The target is a bacterial protein containing a PhnB-like domain. The site of interest combines several strands with a short helical stretch and neighboring loops.

Target sequence: MSLSTTTHLNFPGTAREALTYYQSVFGGDVQITTYGELGMPPEAPDAGKVVFARLESDNGFRVMAYDIPGRDEPFTGTAGRQNGMTTTDQPFFLSVRAESLDEATEYWDRLSDGATIVEPLAASAWSAGFGMLTDRFGVTWSIDVATS

The starting design is a helical minibinder of 64 residues: SVEEKVRRLREGFERFVRENPRLTYRSVQEFVAQFLIQLQELTPELRAVIREIFAFAKRRIESQ

The predicted pose of the binder on its target:
Amino acid sequence: MSLSTTTHLNFPGTAREALTYYQSVFGGDVQITTYGELGMPPEAPDAGKVVFARLESDNGFRVMAYDIPGRDEPFTGTAGRQNGMTTTDQPFFLSVRAESLDEATEYWDRLSDGATIVEPLAASAWSAGFGMLTDRFGVTWSIDVATS
Amino acid sequence: SVEEKVRRLREGFERFVRENPRLTYRSVQEFVAQFLIQLQELTPELRAVIREIFAFAKRRIESQ
């Protein structure tokens, strides 16, 4: 018996840009399809928005996304750190664990373009590297180095 | 199987139309998006059925 889980990200019209960006950071194969590409008439509202997107890589990174029909207002995400604790009014963030500091730094440098830094990537008592940021699409990530 | 997924999509849309006597492009977009969220794949066979769905929706909406 097997179980799998997949994160579904919701965007206000930026799903193509977001997943193309995440592909540039994490690698993998991306499939992006709009309502119009599936035959929705061009005069229909939001025909250019994404109805289906999937990014999947051999390294285990997997997300899906779509654009919420009728939404154009950006998501801004709110997260912070206080006394070593994450503070947020969102019940989630995405966590990426790299096998080395070099790998974590590579992901971090790519993912931080246009981001709000919540906690700069640095060594801690528990890891060779931990950092947290909210990217330019409003998605909050932590990146850390595996211990062992 | 692909055949089972196609059958579920066709039957689901037929029920959706019966339960929603006035279609809008938004409502059909939401139906298709929710189906694809559940299925997590989009094969050529499914693309073809969705094209039929959007063509049907256009005809129905223009006649309402």

All structures and binding outcomes here are computational estimates, and none has been measured. Each variant carries swaps in the binder and is compared with the reference, the best design up to that point.

## Variant 1: Glu30→Arg + Phe54→Trp

Binder Glu30, in helix 2, rests on target Pro69, while Phe54, in helix 3, lies against target Leu38, Gly39 and Met40. Once these swaps are in the sequence, predicted affinity is much higher, and this variant becomes the reference.

Arg30 still touches Pro69, and Trp54 covers target Gly39, Met40 and Pro41. Binder Gln29 trades a hydrogen bond to the backbone of target Pro45 for one to target Asp46. The broad indole may suit this loop, though the credit belongs to the pair.

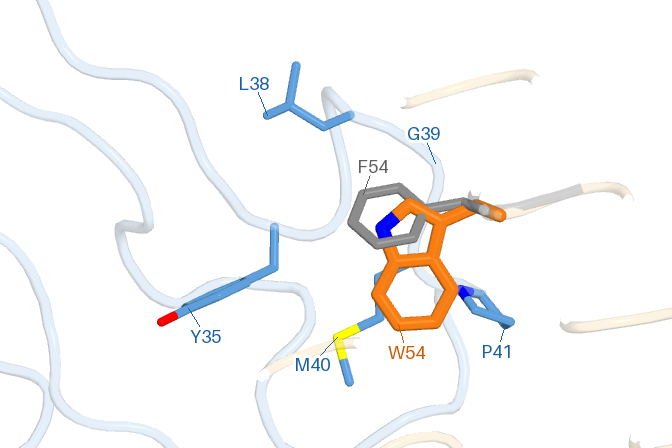
Phe54→Trp beside target Leu38, Gly39, Met40 and Pro41, with the old side chain gray, the new one orange and target residues blue. The close-ups each come from a single predicted structure, whose polar contacts are dashed; the description keeps to bonds found in a majority of the models.

## Variant 2: Gln40→His + Ile50→Leu

Gln40, in a binder loop, hydrogen-bonds to target Thr6, touches target Met64 and bonds through its backbone to target Arg54. Ile50, in helix 3, meets target Leu38. After these swaps, the binder shows a computed loss in affinity relative to the reference.

Leu50 still meets Leu38, but His40 keeps only the backbone bond. A ring may reach less readily than flexible glutamine.

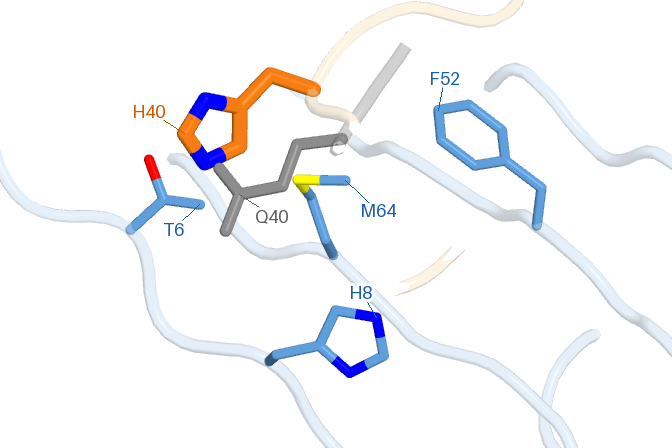
Gln40→His with target Thr6, His8, Phe52 and Met64.

## Variant 3: Leu42→Phe + Arg47→Asn

Binder Leu42, in the same loop, nestles among target Thr33, Leu38 and Phe52. Arg47, in helix 3, hydrogen-bonds to Thr33 and touches Leu38. Should these swaps be made, recognition of the target is expected to deteriorate.

Phe42 keeps the same neighbors, Asn47 lacks the hydrogen bond, and binder Leu36 leaves Phe52. The bulkier ring may disturb the local fit.

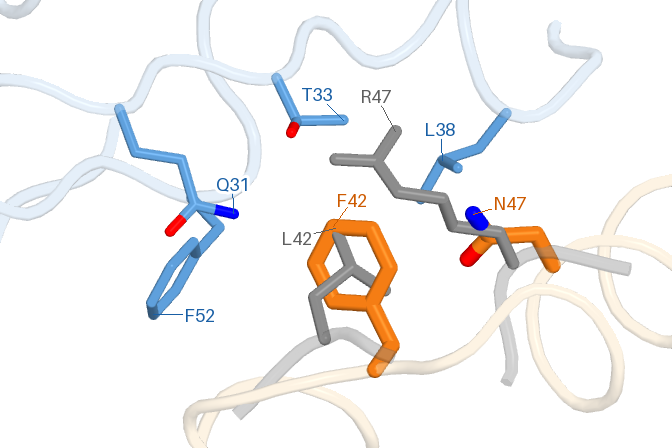
Leu42→Phe + Arg47→Asn with target Thr33, Leu38 and Phe52.

## Variant 4: Gln29→Lys + Trp54→Leu

Binder Gln29, in helix 2, touches target Tyr35, Met40 and Pro69 and hydrogen-bonds to target Asp46. Trp54 covers the target's Gly39 to Pro41. With both swaps in place, predicted affinity is much lower.

The complex cannot be modelled reliably. Changing two well-connected residues at once plausibly removes too much support around Met40.

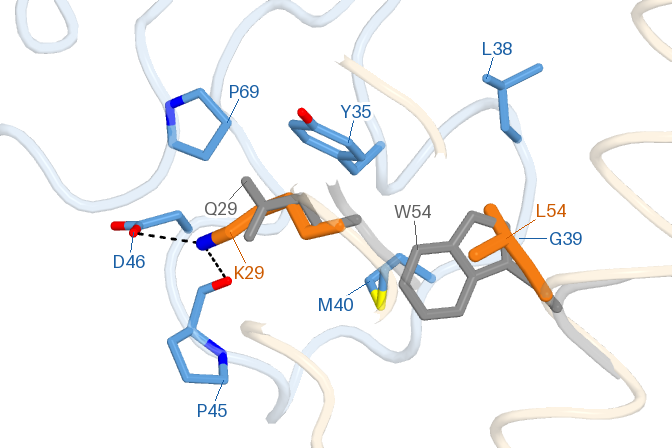
Gln29→Lys + Trp54→Leu with target Tyr35, Met40, Asp46 and Pro69.

## Variant 5: Arg26→Lys + Ala33→Val

In binder helix 2, Arg26 forms a salt bridge with target Asp46 and touches target Pro69, while Ala33 sits against target Tyr35 and Tyr66. After these swaps, the binder shows a large predicted loss in affinity.

Lys26 holds no lasting contact, so positive charge alone seems insufficient. Val33 still meets both tyrosines, but its branching may push the helix outward, since binder Arg30 and Leu36 also lose contacts.

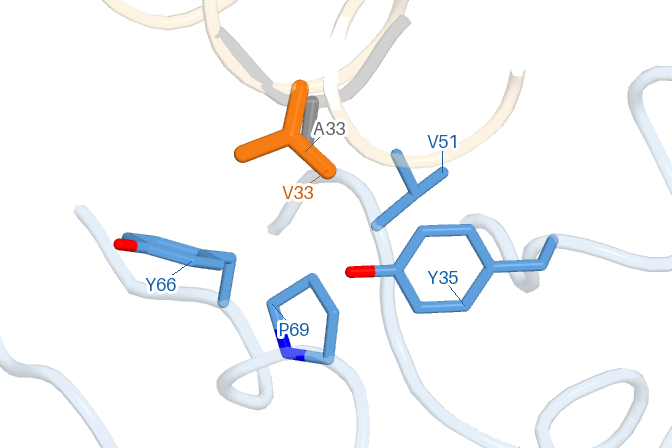
Ala33→Val with target Tyr35, Val51, Tyr66 and Pro69.

## Variant 6: Tyr25→Leu + Arg30→Leu

Binder Tyr25 and Arg30, both in helix 2, lean on target Pro41 and Pro69, respectively. Should both become leucine, modelled recognition continues about unaltered, and the reference stays.

Each leucine retains its proline contact. Nonpolar surface seems sufficient here, without an aromatic ring or a charge.

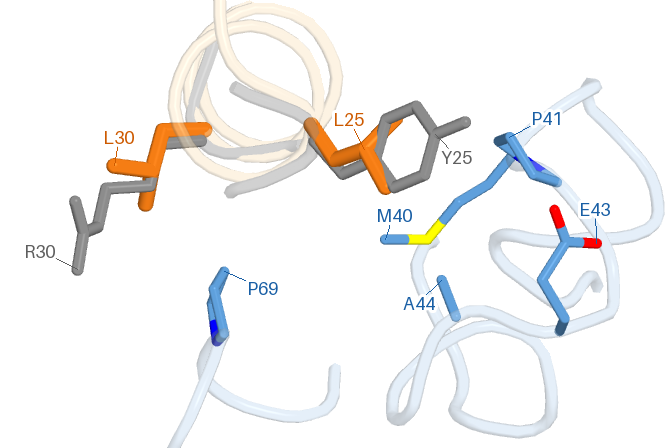
Tyr25→Leu + Arg30→Leu with target Pro41 and Pro69.

## Variant 7: Leu39→Ala + Arg47→Ala

Binder Leu39, in helix 2, has no persistent target contact, whereas Arg47 bonds to target Thr33 and touches target Leu38. Once both are alanine, predicted affinity is higher, and this variant becomes the reference.

Ala39 makes no stable contact either, and Ala47 only grazes Leu38, but binder Leu42 gains a backbone hydrogen bond to target Gln31. Trimming the side chains may let the loop settle closer. The Arg47 hydrogen bond appears dispensable.

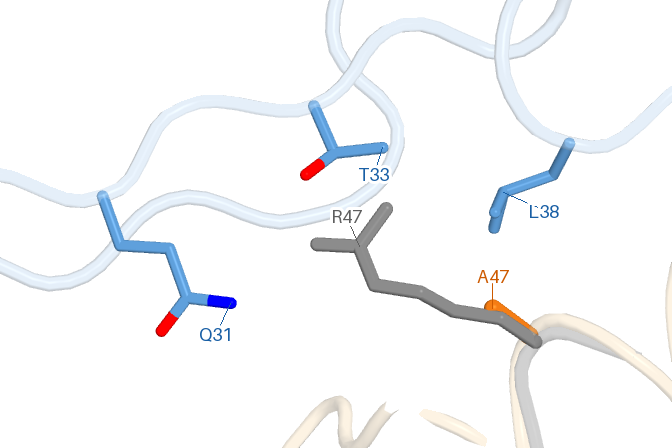
Arg47→Ala with target Gln31, Thr33 and Leu38.

## Variant 8: Tyr25→Phe + Gln29→Phe

Binder Tyr25 touches target Pro41, and Gln29 bonds to target Asp46 amid Tyr35, Met40 and Pro69. After these swaps, computed affinity falls far below the reference.

No dependable binding arrangement emerges. Since position 25 accepted leucine, suspicion falls on Phe29, which is bulky and cannot make that hydrogen bond.

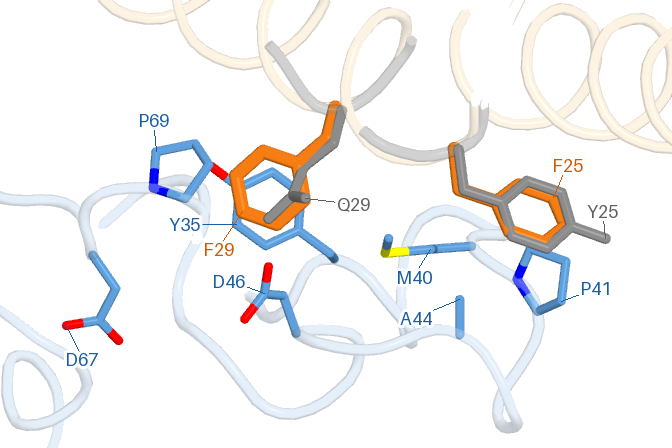
Tyr25→Phe + Gln29→Phe with target Tyr35, Met40, Pro41 and Asp46.

## Variant 9: Gln29→Ser + Ile50→Leu

Binder Gln29 reaches target Tyr35, Met40, Asp46 and Pro69, while Ile50 meets target Leu38. Should these swaps be made, recognition is predicted to deteriorate sharply.

Ser29 keeps Tyr35 and Pro69 but loses Met40 and Asp46, and Leu50 only brushes Leu38. Serine is polar but probably too short to stand in for glutamine.

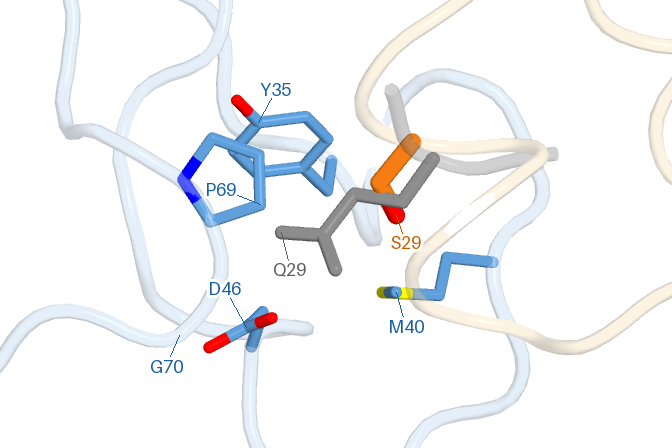
Gln29→Ser with target Tyr35, Met40, Asp46 and Pro69.

## Variant 10: Arg26→Glu + Ala33→Met

Binder Arg26 pairs with target Asp46, and Ala33 lies against target Tyr35 and Tyr66. Once these swaps are in, expected affinity is much lower.

Glu26, now carrying the same charge as Asp46, has no stable contact. Met33 meets Tyr66 and target Pro69 but loses Tyr35. Both the missing salt bridge and crowding could contribute.

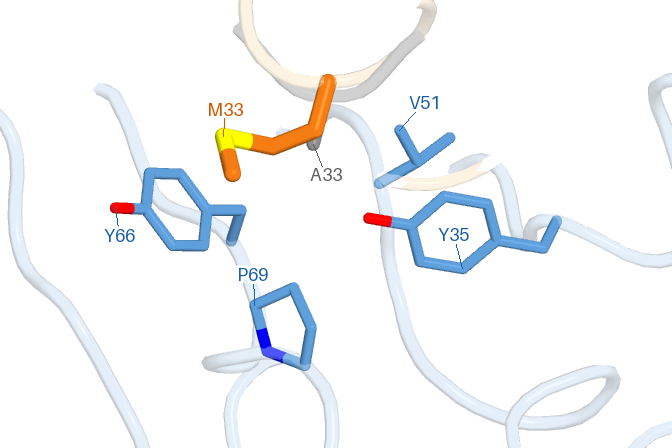
Ala33→Met with target Tyr35, Tyr66 and Pro69.

## Variant 11: Leu36→Ile + Leu42→Trp

Binder Leu36, in helix 2, touches target Val51 and Phe52. Leu42 sits among target Thr33, Leu38 and Phe52, its backbone bonded to target Gln31. After these swaps, the binder shows a large modelled loss in affinity.

Ile36 keeps both partners, whereas Trp42 retains only Leu38. The indole is probably too big for this niche.

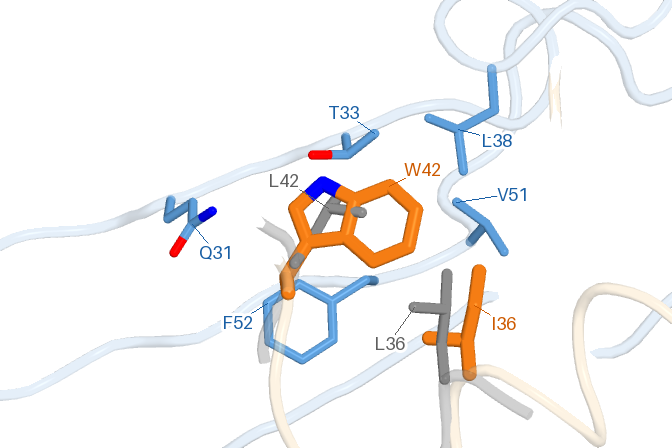
Leu36→Ile + Leu42→Trp with target Thr33, Leu38, Val51 and Phe52.

## Variant 12: Arg30→Glu + Trp54→Phe

Binder Arg30 touches target Pro69, and Trp54 spans the target's Gly39 to Pro41. Should both return to their starting identities, predicted recognition deteriorates.

Glu30 keeps Pro69. Phe54 shifts from Pro41 toward target Tyr35 and Leu38, and binder Gln29 loses its bond to target Asp46. This mirrors the first variant, and since position 30 accepted leucine, the ring at 54 is the likelier cause.

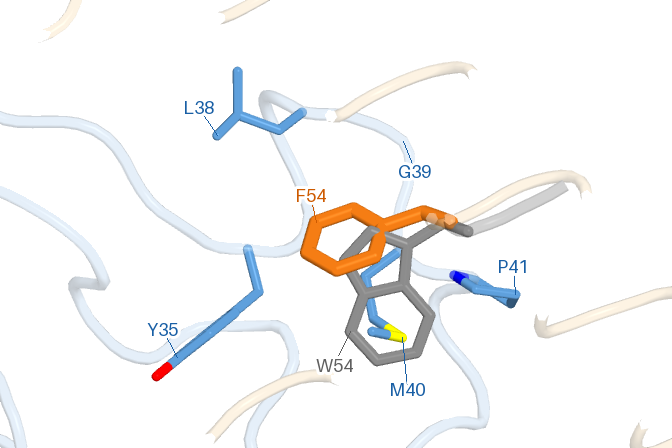
Trp54→Phe with target Tyr35, Leu38, Met40 and Pro41.

## Variant 13: Gln40→Tyr + Leu42→Asp

Binder Gln40 touches target Met64 and bonds through its backbone to target Arg54, while Leu42 fills the niche by target Leu38 and Phe52. With these swaps in place, computed affinity is much lower.

Tyr40 keeps Met64 and hydrogen-bonds to target Thr6, but loses the Arg54 bond. Asp42 scarcely engages the target, probably because a carboxylate is costly to bury among nonpolar groups.

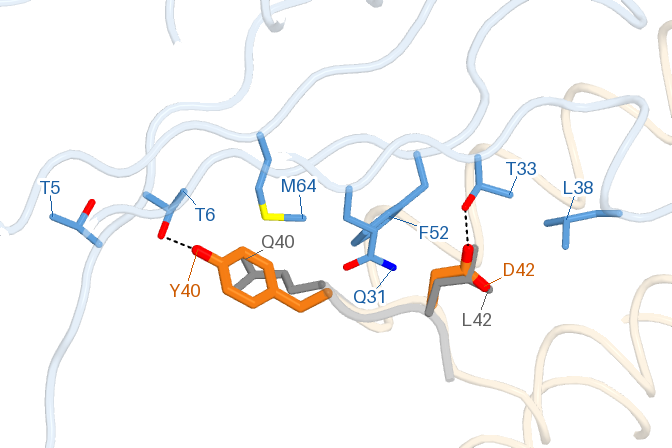
Gln40→Tyr + Leu42→Asp with target Thr6, Leu38, Phe52 and Met64.

## Variant 14: Gln29→Ile + Val32→Arg

Binder Gln29 bonds to target Asp46, and Val32, one turn along the helix, just grazes target Val51. After these swaps, the binder shows a steep predicted drop in affinity.

The modelled placement is too uncertain to read contacts from. Isoleucine cannot supply the hydrogen bond, and arginine may lack room.

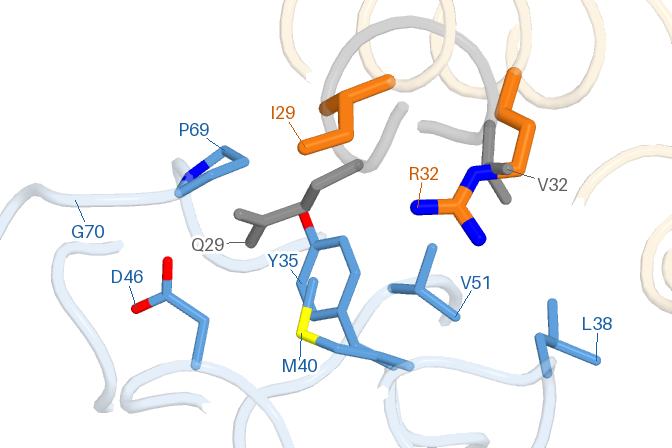
Gln29→Ile + Val32→Arg with target Tyr35, Met40, Asp46 and Val51.

## Variant 15: Glu41→Gly + Arg51→Tyr

Glu41, in the binder loop, skims target Phe52 and Arg54. Arg51, in helix 3, bonds to the backbone of target Glu37 and touches target Leu38. Should these swaps be made, recognition is expected to deteriorate.

Tyr51 touches Leu38 and target Gly39, with a backbone bond to Leu38 replacing the Glu37 bond. Gly41 only skims Phe52, and binder Leu42 loses its bond to target Gln31, perhaps because glycine loosens the loop.

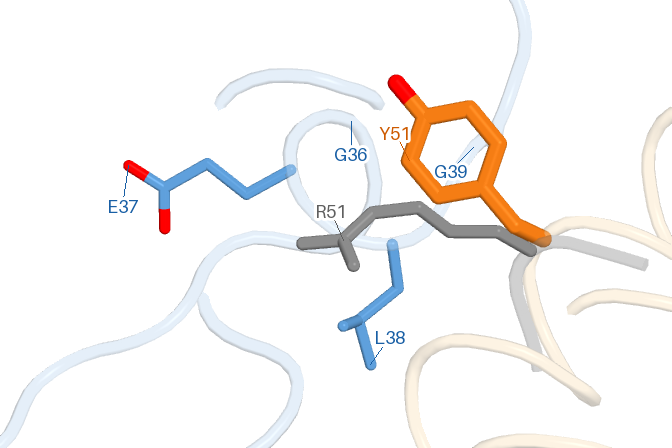
Arg51→Tyr with target Glu37, Leu38 and Gly39.

## Variant 16: Gln40→Lys + Leu42→Tyr

Binder Gln40 contacts target Met64 and Arg54, and Leu42 contacts target Gln31, Thr33, Leu38 and Phe52. Once these swaps are in the sequence, predicted affinity is much lower.

Lys40 keeps the backbone bond to Arg54 but loses Met64. Tyr42 keeps its packing partners but loses the Gln31 bond. As with Phe42, binder Leu36 leaves Phe52, again suggesting crowding.

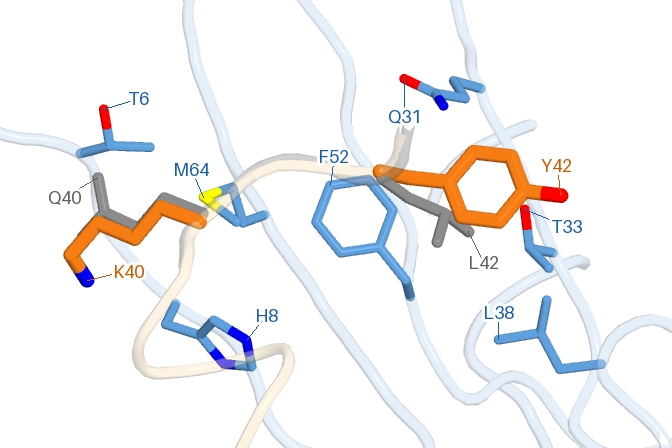
Gln40→Lys + Leu42→Tyr with target Gln31, Leu38, Phe52 and Met64.

## Variant 17: Glu41→Gly + Leu42→Arg

Binder Glu41 lightly touches target Phe52 and Arg54, while Leu42 occupies the niche beside Phe52. After these swaps, the binder shows a large computed loss in affinity.

Gly41 skims Phe52, and Arg42 only brushes target Thr33 and Leu38. The loss exceeds that of the earlier glycine variant, suggesting that this niche disfavors positive charge too.

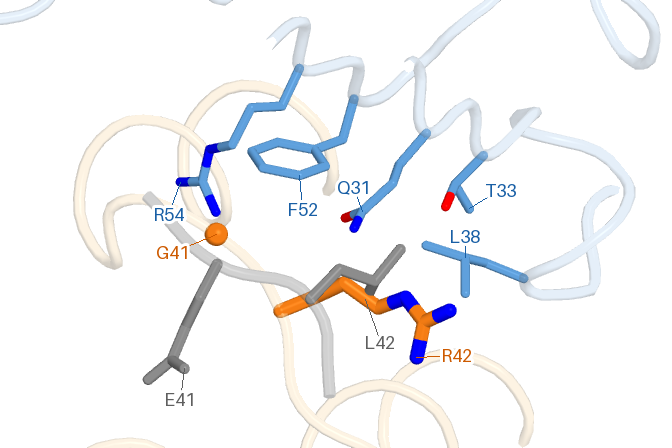
Glu41→Gly + Leu42→Arg with target Thr33, Leu38, Phe52 and Arg54.

## Variant 18: Val32→Trp + Gln40→Trp

Binder Val32 grazes target Val51, and Gln40 meets target Met64 and Arg54. Should both become tryptophan, predicted recognition deteriorates severely.

No trustworthy complex is obtained, so contacts cannot explain the result. Two large rings may simply not fit.

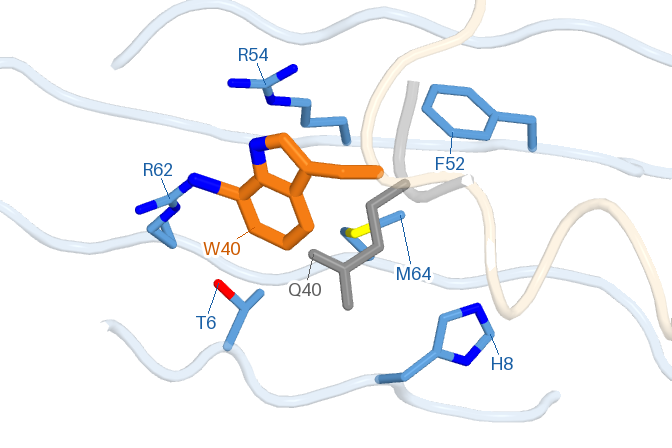
Gln40→Trp with target Thr6, Phe52, Arg54 and Met64.

## Variant 19: Arg30→Glu + Ile37→Arg

Binder Arg30 rests on target Pro69, and Ile37, also in helix 2, on target Tyr66. Once these swaps are in, expected affinity is essentially unchanged, and the reference stays.

Glu30 keeps Pro69, while Arg37 both packs against and hydrogen-bonds to Tyr66. Both positions seem permissive, although opposing effects could cancel.

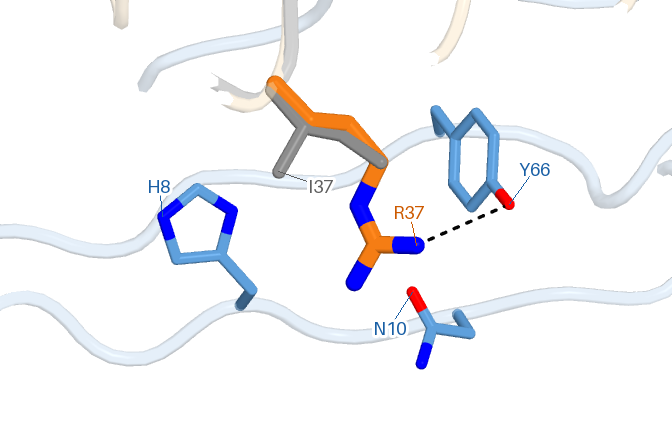
Ile37→Arg with target His8, Asn10 and Tyr66.

## The final design

The best design is variant 7, carrying Glu30→Arg + Leu39→Ala + Arg47→Ala + Phe54→Trp. Its interface is modelled with confidence, and its predicted affinity is far above that of the starting design.

Final sequence: SVEEKVRRLREGFERFVRENPRLTYRSVQRFVAQFLIQAQELTPELAAVIREIWAFAKRRIESQ

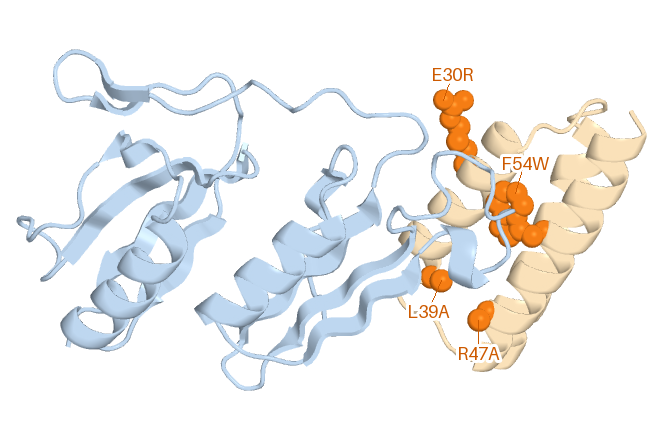
The final complex, with the target pale blue, the binder pale orange and side chains that differ from the start as orange spheres.

## What this target wants

Because every variant changes two residues, single-position preferences remain inferences. In binder helix 2, the predictions favor Arg26 and Gln29 for their polar links to target Asp46, a small Ala33 against target Tyr35 and Tyr66, and nonpolar Leu36 on target Val51 and Phe52.

In the binder loop, they favor Gln40 by target Met64 and Arg54, and a medium aliphatic Leu42 among target Thr33, Leu38 and Phe52. In helix 3, they favor Ile50 and Arg51 around target Leu38, and a broad Trp54 over the target's Gly39 to Pro41.

Binder positions 25, 30 and 37 appear to allow variety, and alanines at 39 and 47 are favored as a pair. The predictions argue against replacing Arg26 or Gln29, enlarging positions 32 or 33, putting glycine at 41, and placing rings or charges at 40 or 42.